Fitting a nanobody to a greasy patch on a barrier-to-autointegration factor-like protein

This site on the barrier-to-autointegration factor-like protein of Heterocephalus glaber mixes oil and water. Its helices expose leucine, isoleucine and aromatic side chains, with polar groups among them and in a neighboring loop. A binder has to cover the greasy surface without stranding those polar groups.

The target sequence: MVTLGGPGGTKDMEPMSPGLRAFLSEPMGEKDVCWVDGVSRELAVNLVAKGFSKAYILLGQFLLMHKDEDEFQKWLIDCCGATECEARRSTTCLKEWCTCFL

The starting nanobody, 121 residues long: QVQLQESGGGLVQAGGSLRLSCAASGTSFRILIGGWYRQAPGKEREFVAAIFDGDLTEYADSVKGRFTISRDNAKNTVYLQMNSLKPEDTAVYYCAVLSLSRSTGNLKDYWGQGTQVTVSS

Backbone model:
């Protein structure tokens, strides 16, 4: 039997994207929404147009939704024009921030 | 550290109005987001309204069109104007804020002790 990933092998990464690491490395403060990992230039434009110009404002929306990841992701996709990837990454970013700082 | 003082609750007849106030005090802080939550006996605390920037507000569906959240940044105070009150609005109302420490840049949430609103039929 041929095994492509030998038993007991360790993956060579514990993936935390550079953007997530950067976001978590300092206080959120009044950083622009584009600092949230997963928020592309296009998504940031849409968010700013809806009044979500700062990272803390987007965090506030997540908190209003009781940190419900599925509901928040759906809101980002349906109301803000996020791709599924952007919604997943930005939700993870805010969730991890809450774990670390709240 | 931020302390919140709620006021304006009380007993009112259905169809009436109340205005809740939440005054924040402390040193070296700024309110970034103000909000109101409520908890009826035997129920989970539920979101009522929030104000982020001067124009950006969010409301629970059950209060849209009847309640208005506002803020006065000079007084560090968040308000909830409640009109057309219904018995279903009876609850303890809690103020919550997300504040920025000016000295550290850290964000922290704070909660008030709650104020009773009772709407009689």

All structures and binding outcomes here are computed, not measured. Numbering runs sequentially along each chain, with no antibody scheme. Every substitution is in the binder, and each mutant is built on, and compared with, the best design so far.

Problem: What would you expect from Glu58 to Gln together with Leu107 to Ile?

Solution: Expect stronger binding, probably. In CDR2, Gln58 keeps the glutamate's packing against target Leu64 and adds a hydrogen bond to target Gln61. In CDR3, Ile107 still covers target Met28 and Trp97 and now reaches Gly29. Binder Lys108 also gains a hydrogen bond to the backbone of target Phe101, while binder Ile33 slips off target Tyr56. Either substitution could be responsible, and both carry forward.

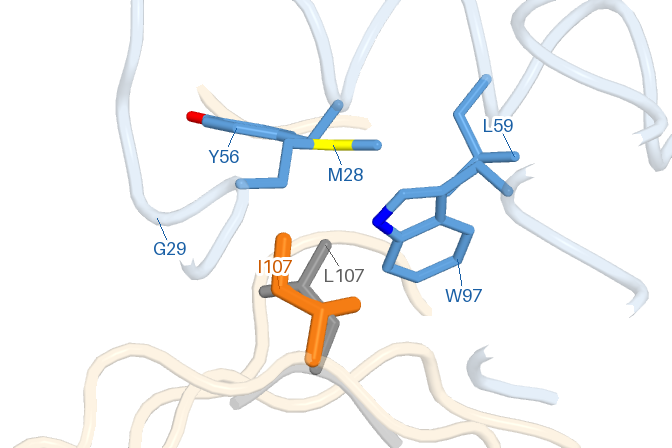
Leu107 to Ile near target Met28, Gly29 and Trp97, with the old side chain gray, the new one orange and target residues blue. The close-ups each come from a single predicted structure, whose polar contacts are dashed; the discussion ignores those that don't recur across predictions.

Problem: Is predicted binding diminished in the mutant with Phe52 to Leu and Gln58 to Arg?

Solution: Yes, diminished. The smaller Leu52, in CDR2, holds target Gly60 and Leu64 but lets go of Ile57. Arg58 stays on target Leu64 and trades the hydrogen bond with Gln61 for one with His66. Binder Lys108 loses its bond too. Neither substitution stays.

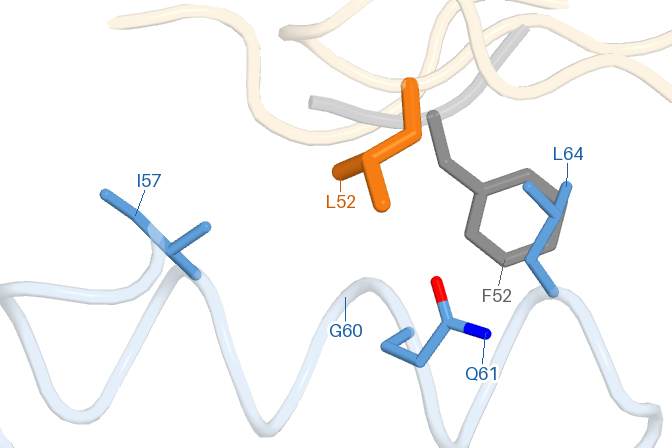
Phe52 to Leu near target Ile57, Gly60 and Leu64, with the old binder laid onto the new pose.

Problem: Tighter or looser predicted binding after Asp53 to Asn?

Solution: Neither, really. The amide keeps this CDR2 residue's hydrogen bond to target Tyr56, though packing against it fades. A tyrosine hydroxyl can pair with either group, so the charge seems dispensable. Asp53 remains.

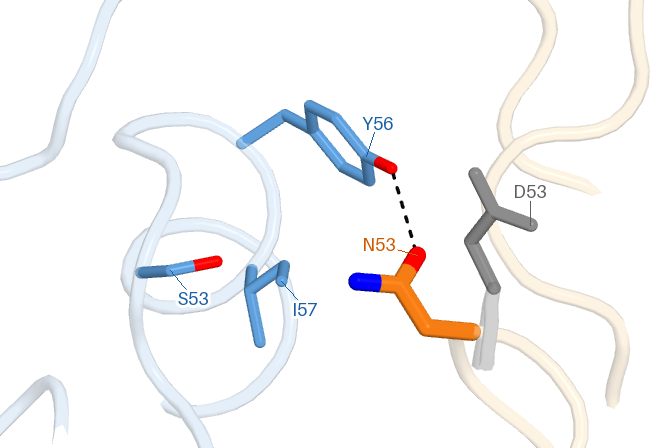
Asp53 to Asn beside target Ser53, Tyr56 and Ile57.

Problem: What would you expect from Leu32 to Met with Lys108 to Met?

Solution: Expect weaker binding, likely. Met32, in CDR1, lies against target Tyr56 as leucine does. Met108 cannot donate lysine's hydrogen bond to the backbone of target Phe101 and finds no lasting contact. That loss or methionine's flexibility at 32 might matter, and both substitutions are dropped.

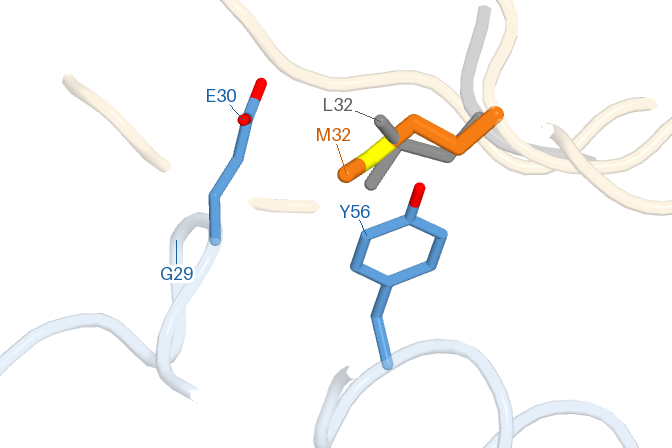
Leu32 to Met near target Gly29, Glu30 and Tyr56.

Problem: Is predicted binding diminished by Leu98 to Phe plus Asn106 to Asp?

Solution: Yes, greatly, and no reliable pose emerges. Both original CDR3 residues only graze the target: Leu98 at Tyr56, Leu59 and Leu63, and Asn106 at Pro27. A ring may crowd that space, or the new charge may disturb the loop. The pair is discarded.

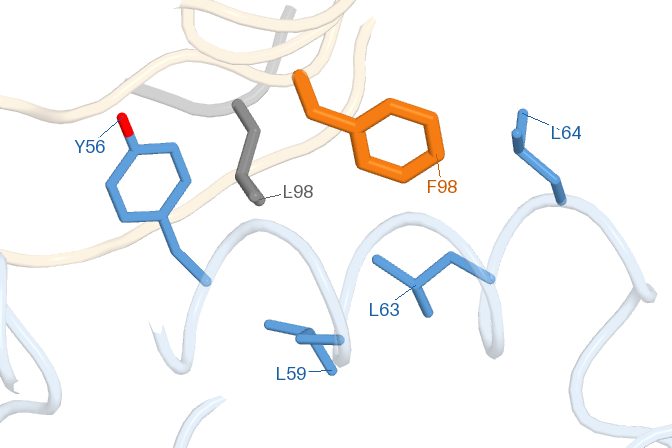
Leu98 to Phe near target Tyr56, Leu59, Leu63 and Leu64.

Problem: Tighter or looser predicted binding after Phe52 to Lys?

Solution: Looser. Lysine keeps target Ile57 and hydrogen-bonds to Gln61, but gives up Gly60 and Leu64. Extra packing by binder Ile33, Leu56 and Leu98 does not rescue it. A charged, slender chain is probably poor cover for this greasy stretch, so Phe52 stays.

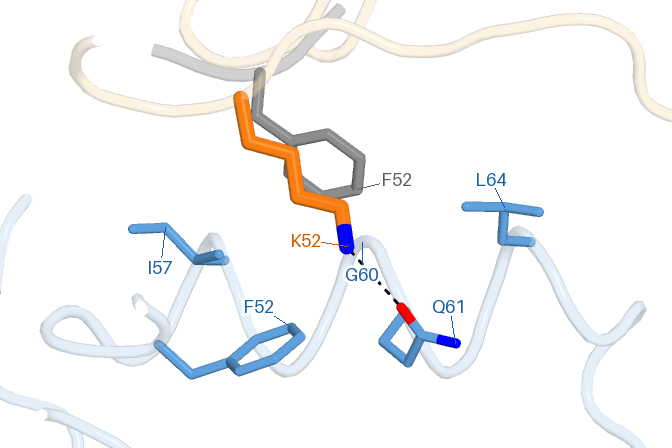
Phe52 to Lys near target Ile57, Gly60, Gln61 and Leu64.

Problem: What would you expect from Leu32 to Tyr with Leu100 to Asp?

Solution: Expect much weaker binding, with no trustworthy pose. Leu32 normally rests on target Tyr56, and Leu100, in CDR3, on target Gly29 and Glu30. Aspartate could repel that glutamate, and tyrosine may be too bulky. Both leucines remain.

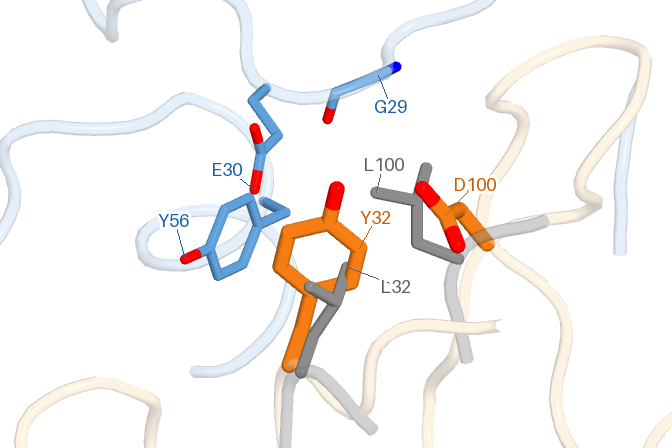
Leu32 to Tyr and Leu100 to Asp near target Gly29, Glu30 and Tyr56, with the mutant laid onto the earlier design's pose.

Problem: Is predicted binding diminished by Gln58 to Trp plus Leu100 to Thr?

Solution: Yes, sharply, and the binder's placement becomes uncertain. Tryptophan replaces the amide that bonds to target Gln61 with a large ring, while threonine offers less nonpolar surface to target Gly29 and Glu30. Either could hurt, and neither is kept.

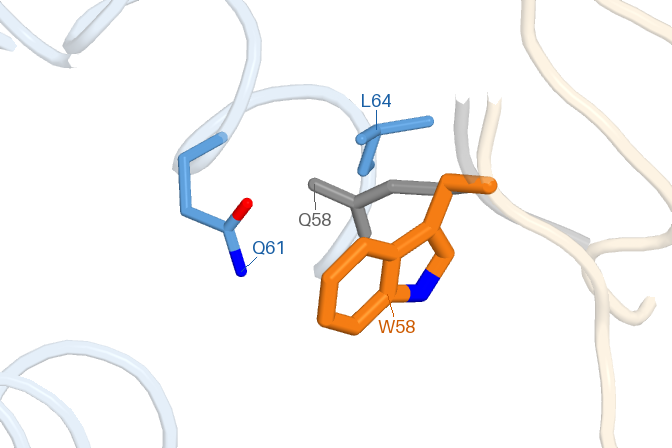
Gln58 to Trp beside target Gln61 and Leu64.

Problem: Tighter or looser predicted binding after Phe52 to Leu alone?

Solution: Looser. This time leucine holds target Ile57 but loses Gly60 and Leu64, although binder Leu56 picks up target Gly51. In this background leucine seems unable to span what the ring covers, and Phe52 stays.

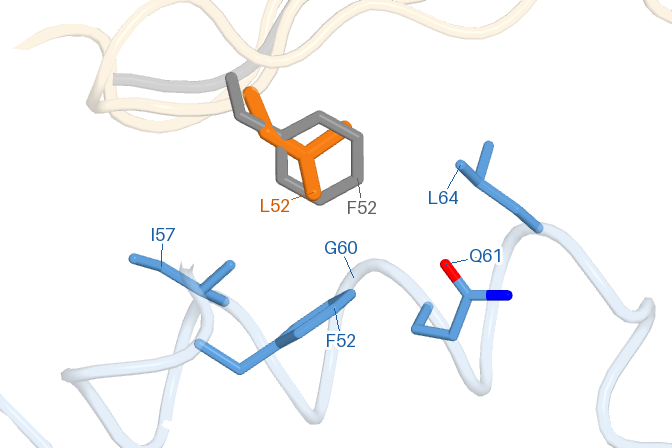
Phe52 to Leu near target Ile57, Gly60 and Leu64.

Problem: What would you expect from Asp109 to Leu?

Solution: Expect stronger binding, probably. Old and new side chains at this CDR3 position merely brush target Leu102, and binder Lys108 loses its hydrogen bond, so that bond is evidently not essential. The contacts do not explain the gain, though shedding a charge near a greasy residue might help. Leu109 carries forward.

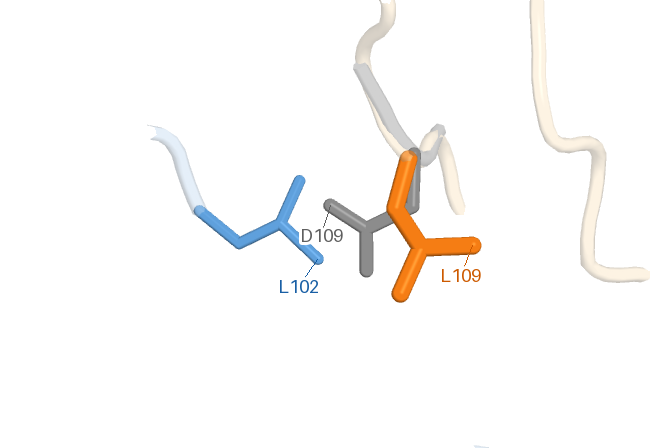
Asp109 to Leu beside target Leu102.

Problem: Is predicted binding diminished by Ile33 to Phe plus Ser101 to Asp?

Solution: Yes, diminished. Ile33, in CDR1, sits against target Tyr56 in the best design so far, whereas Phe33 only skims target Gly60. Position 101, in CDR3, makes no lasting contact either way. A poorly fitting ring is the likelier cause, and the mutant is set aside.

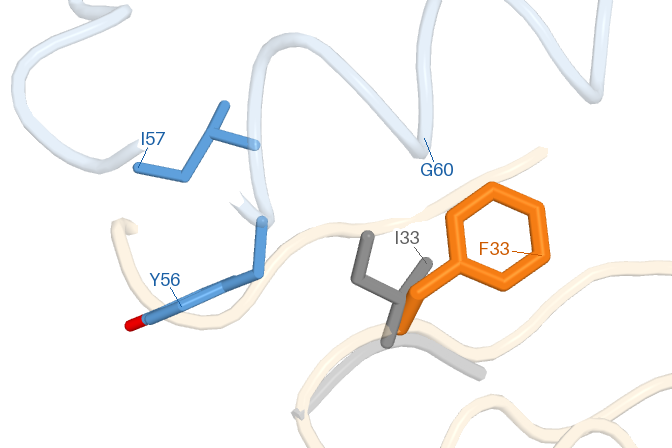
Ile33 to Phe near target Tyr56, Ile57 and Gly60.

Problem: Tighter or looser predicted binding after Leu32 to Met, Ala50 to Asp and Leu109 to Tyr?

Solution: Far looser, with no dependable pose. Ala50, in CDR2, lies just off target Leu64, where a charge could be costly to bury. But the mutant also alters the residues facing target Tyr56 and Leu102, so the cause stays open. None is kept.

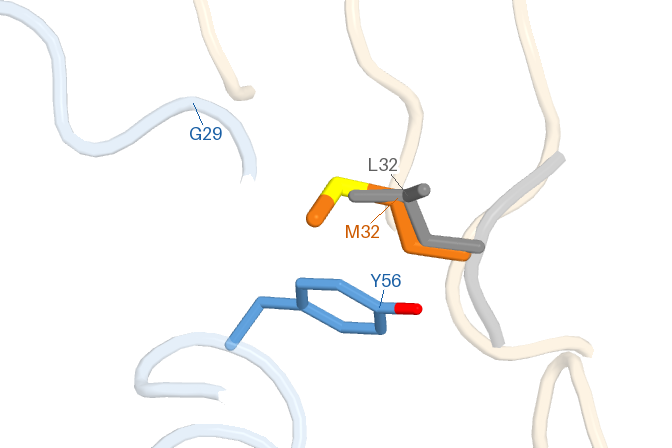
Leu32 to Met near target Gly29 and Tyr56, with the mutant laid onto the earlier design's pose.

Problem: What would you expect from Phe52 to Ile, Leu98 to Tyr and Ile107 to Ala?

Solution: Expect much weaker binding, again without a credible pose. Isoleucine removes the ring over target Ile57, Gly60 and Leu64, tyrosine adds bulk against target Leu59, and alanine probably falls short of target Met28 and Trp97. All are dropped.

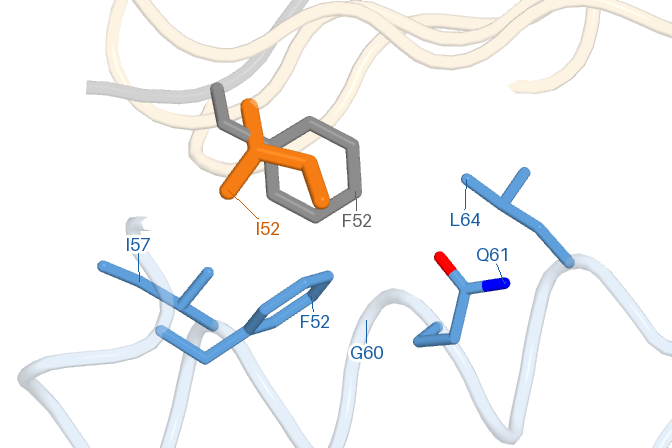
Phe52 to Ile near target Ile57, Gly60 and Leu64.

Problem: Is predicted binding diminished by Phe52 to Leu plus Gly105 to Asn?

Solution: No, it is enhanced. Leu52 now covers the target's own Phe52 along with Gly60 and Leu64. Binder Asp53 shifts from target Tyr56 to Ile57, the residue leucine leaves uncovered. In CDR3, Asn105 keeps glycine's backbone hydrogen bond to target Gly29 and adds packing there. Leu52 alone fared worse earlier, which hints at Asn105, but Leu109 has arrived since and asparagine is untested alone. Both carry forward.

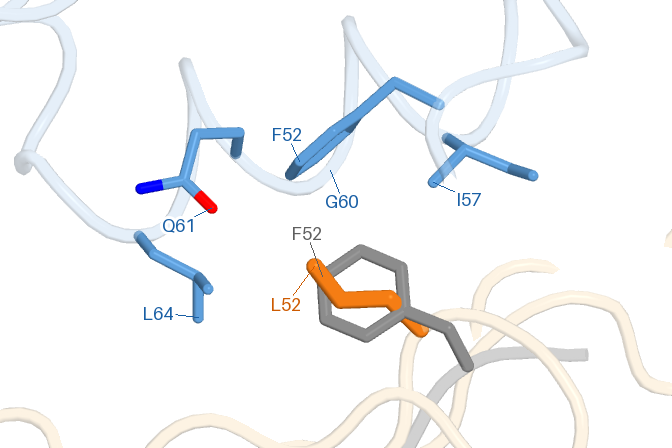
Phe52 to Leu near target Phe52, Ile57, Gly60 and Leu64.

Problem: Tighter or looser predicted binding after Ile33 to Val, Gly34 to Ser and Ser101 to Asp?

Solution: Tighter. The compact Val33 keeps target Tyr56 and adds Gly60, while Ser34 and Asp101 make no steady contact. Binder Leu56 gains target Gly51, and binder Leu98 gains target Leu59. Valine may let the surfaces settle closer, although the other substitutions could be shaping the loops. All three carry forward.

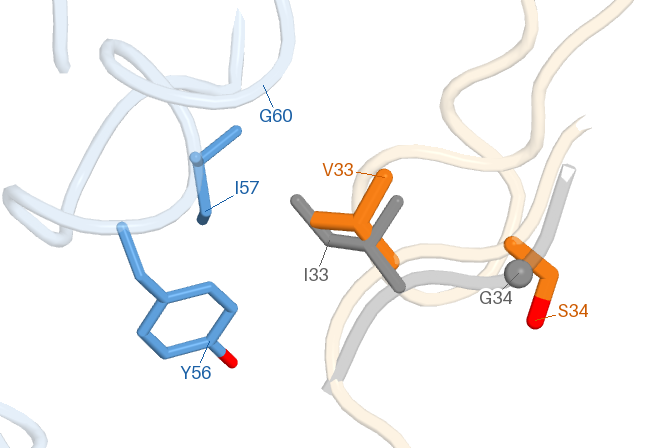
Ile33 to Val and Gly34 to Ser near target Tyr56, Ile57 and Gly60.

Problem: What would you expect from Val33 to Ala with Asp53 to Ile?

Solution: Expect much weaker binding. Ala33 leaves target Tyr56 and scarcely reaches Gly60 and Leu64. Ile53 packs against target Tyr56 but cannot supply the hydrogen bond that Asp53 makes in the best design so far. Binder Arg30 and Tyr37 find new hydrogen bonds, yet binder Leu52 and Gln58 come off target Leu64, and binder Leu100 off target Gly29. The interface appears to shift, and neither substitution stays.

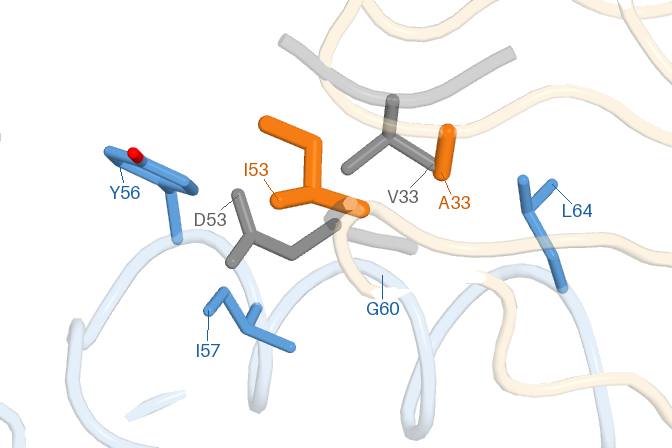
Asp53 to Ile and Val33 to Ala near target Tyr56, Ile57, Gly60 and Leu64.

The best design overall therefore carries Val33, Ser34, Leu52, Gln58, Asp101, Asn105, Ile107 and Leu109. It is predicted to bind far better than the starting nanobody, through a confidently modelled interface.

Its sequence: QVQLQESGGGLVQAGGSLRLSCAASGTSFRILVSGWYRQAPGKEREFVAAILDGDLTQYADSVKGRFTISRDNAKNTVYLQMNSLKPEDTAVYYCAVLSLDRSTNNIKLYWGQGTQVTVSS

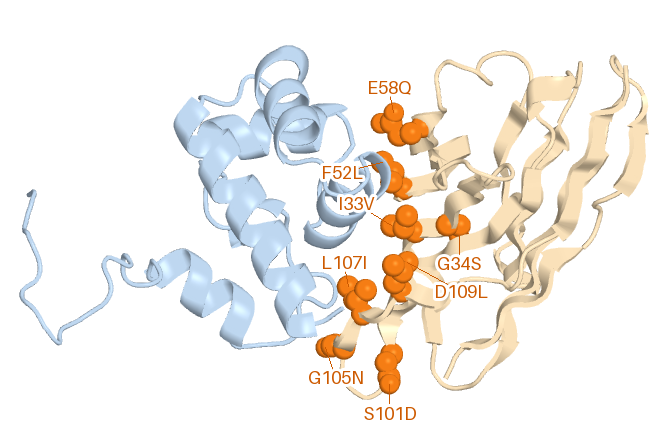
The final complex, with the target pale blue, the binder pale orange and side chains that differ from the start as orange spheres.

The predictions favor medium-sized nonpolar side chains over the target's helical patch. Binder Leu32 and Val33 cover target Tyr56, binder Phe47 and Leu52 cover target Leu64, and binder Leu98 meets target Leu59 and Leu63. Whether leucine or phenylalanine suits position 52 depends on the rest of the binder. On the target's loop, binder Leu100 and Asn105 rest against Gly29, and binder Ile107 bridges Met28 and Trp97.

Polar groups are favored where they have partners: binder Arg30 in a salt bridge with target Glu30, aspartate or asparagine at 53 with target Tyr56, and Gln58 with target Gln61. Position 109 prefers leucine to aspartate, and lysine at 52 is disfavored. Be wary of aromatic rings at 32, 33, 58 or 98, acids at 50 or 100, and alanine at 33 or 107, remembering that each of these appears only alongside other substitutions.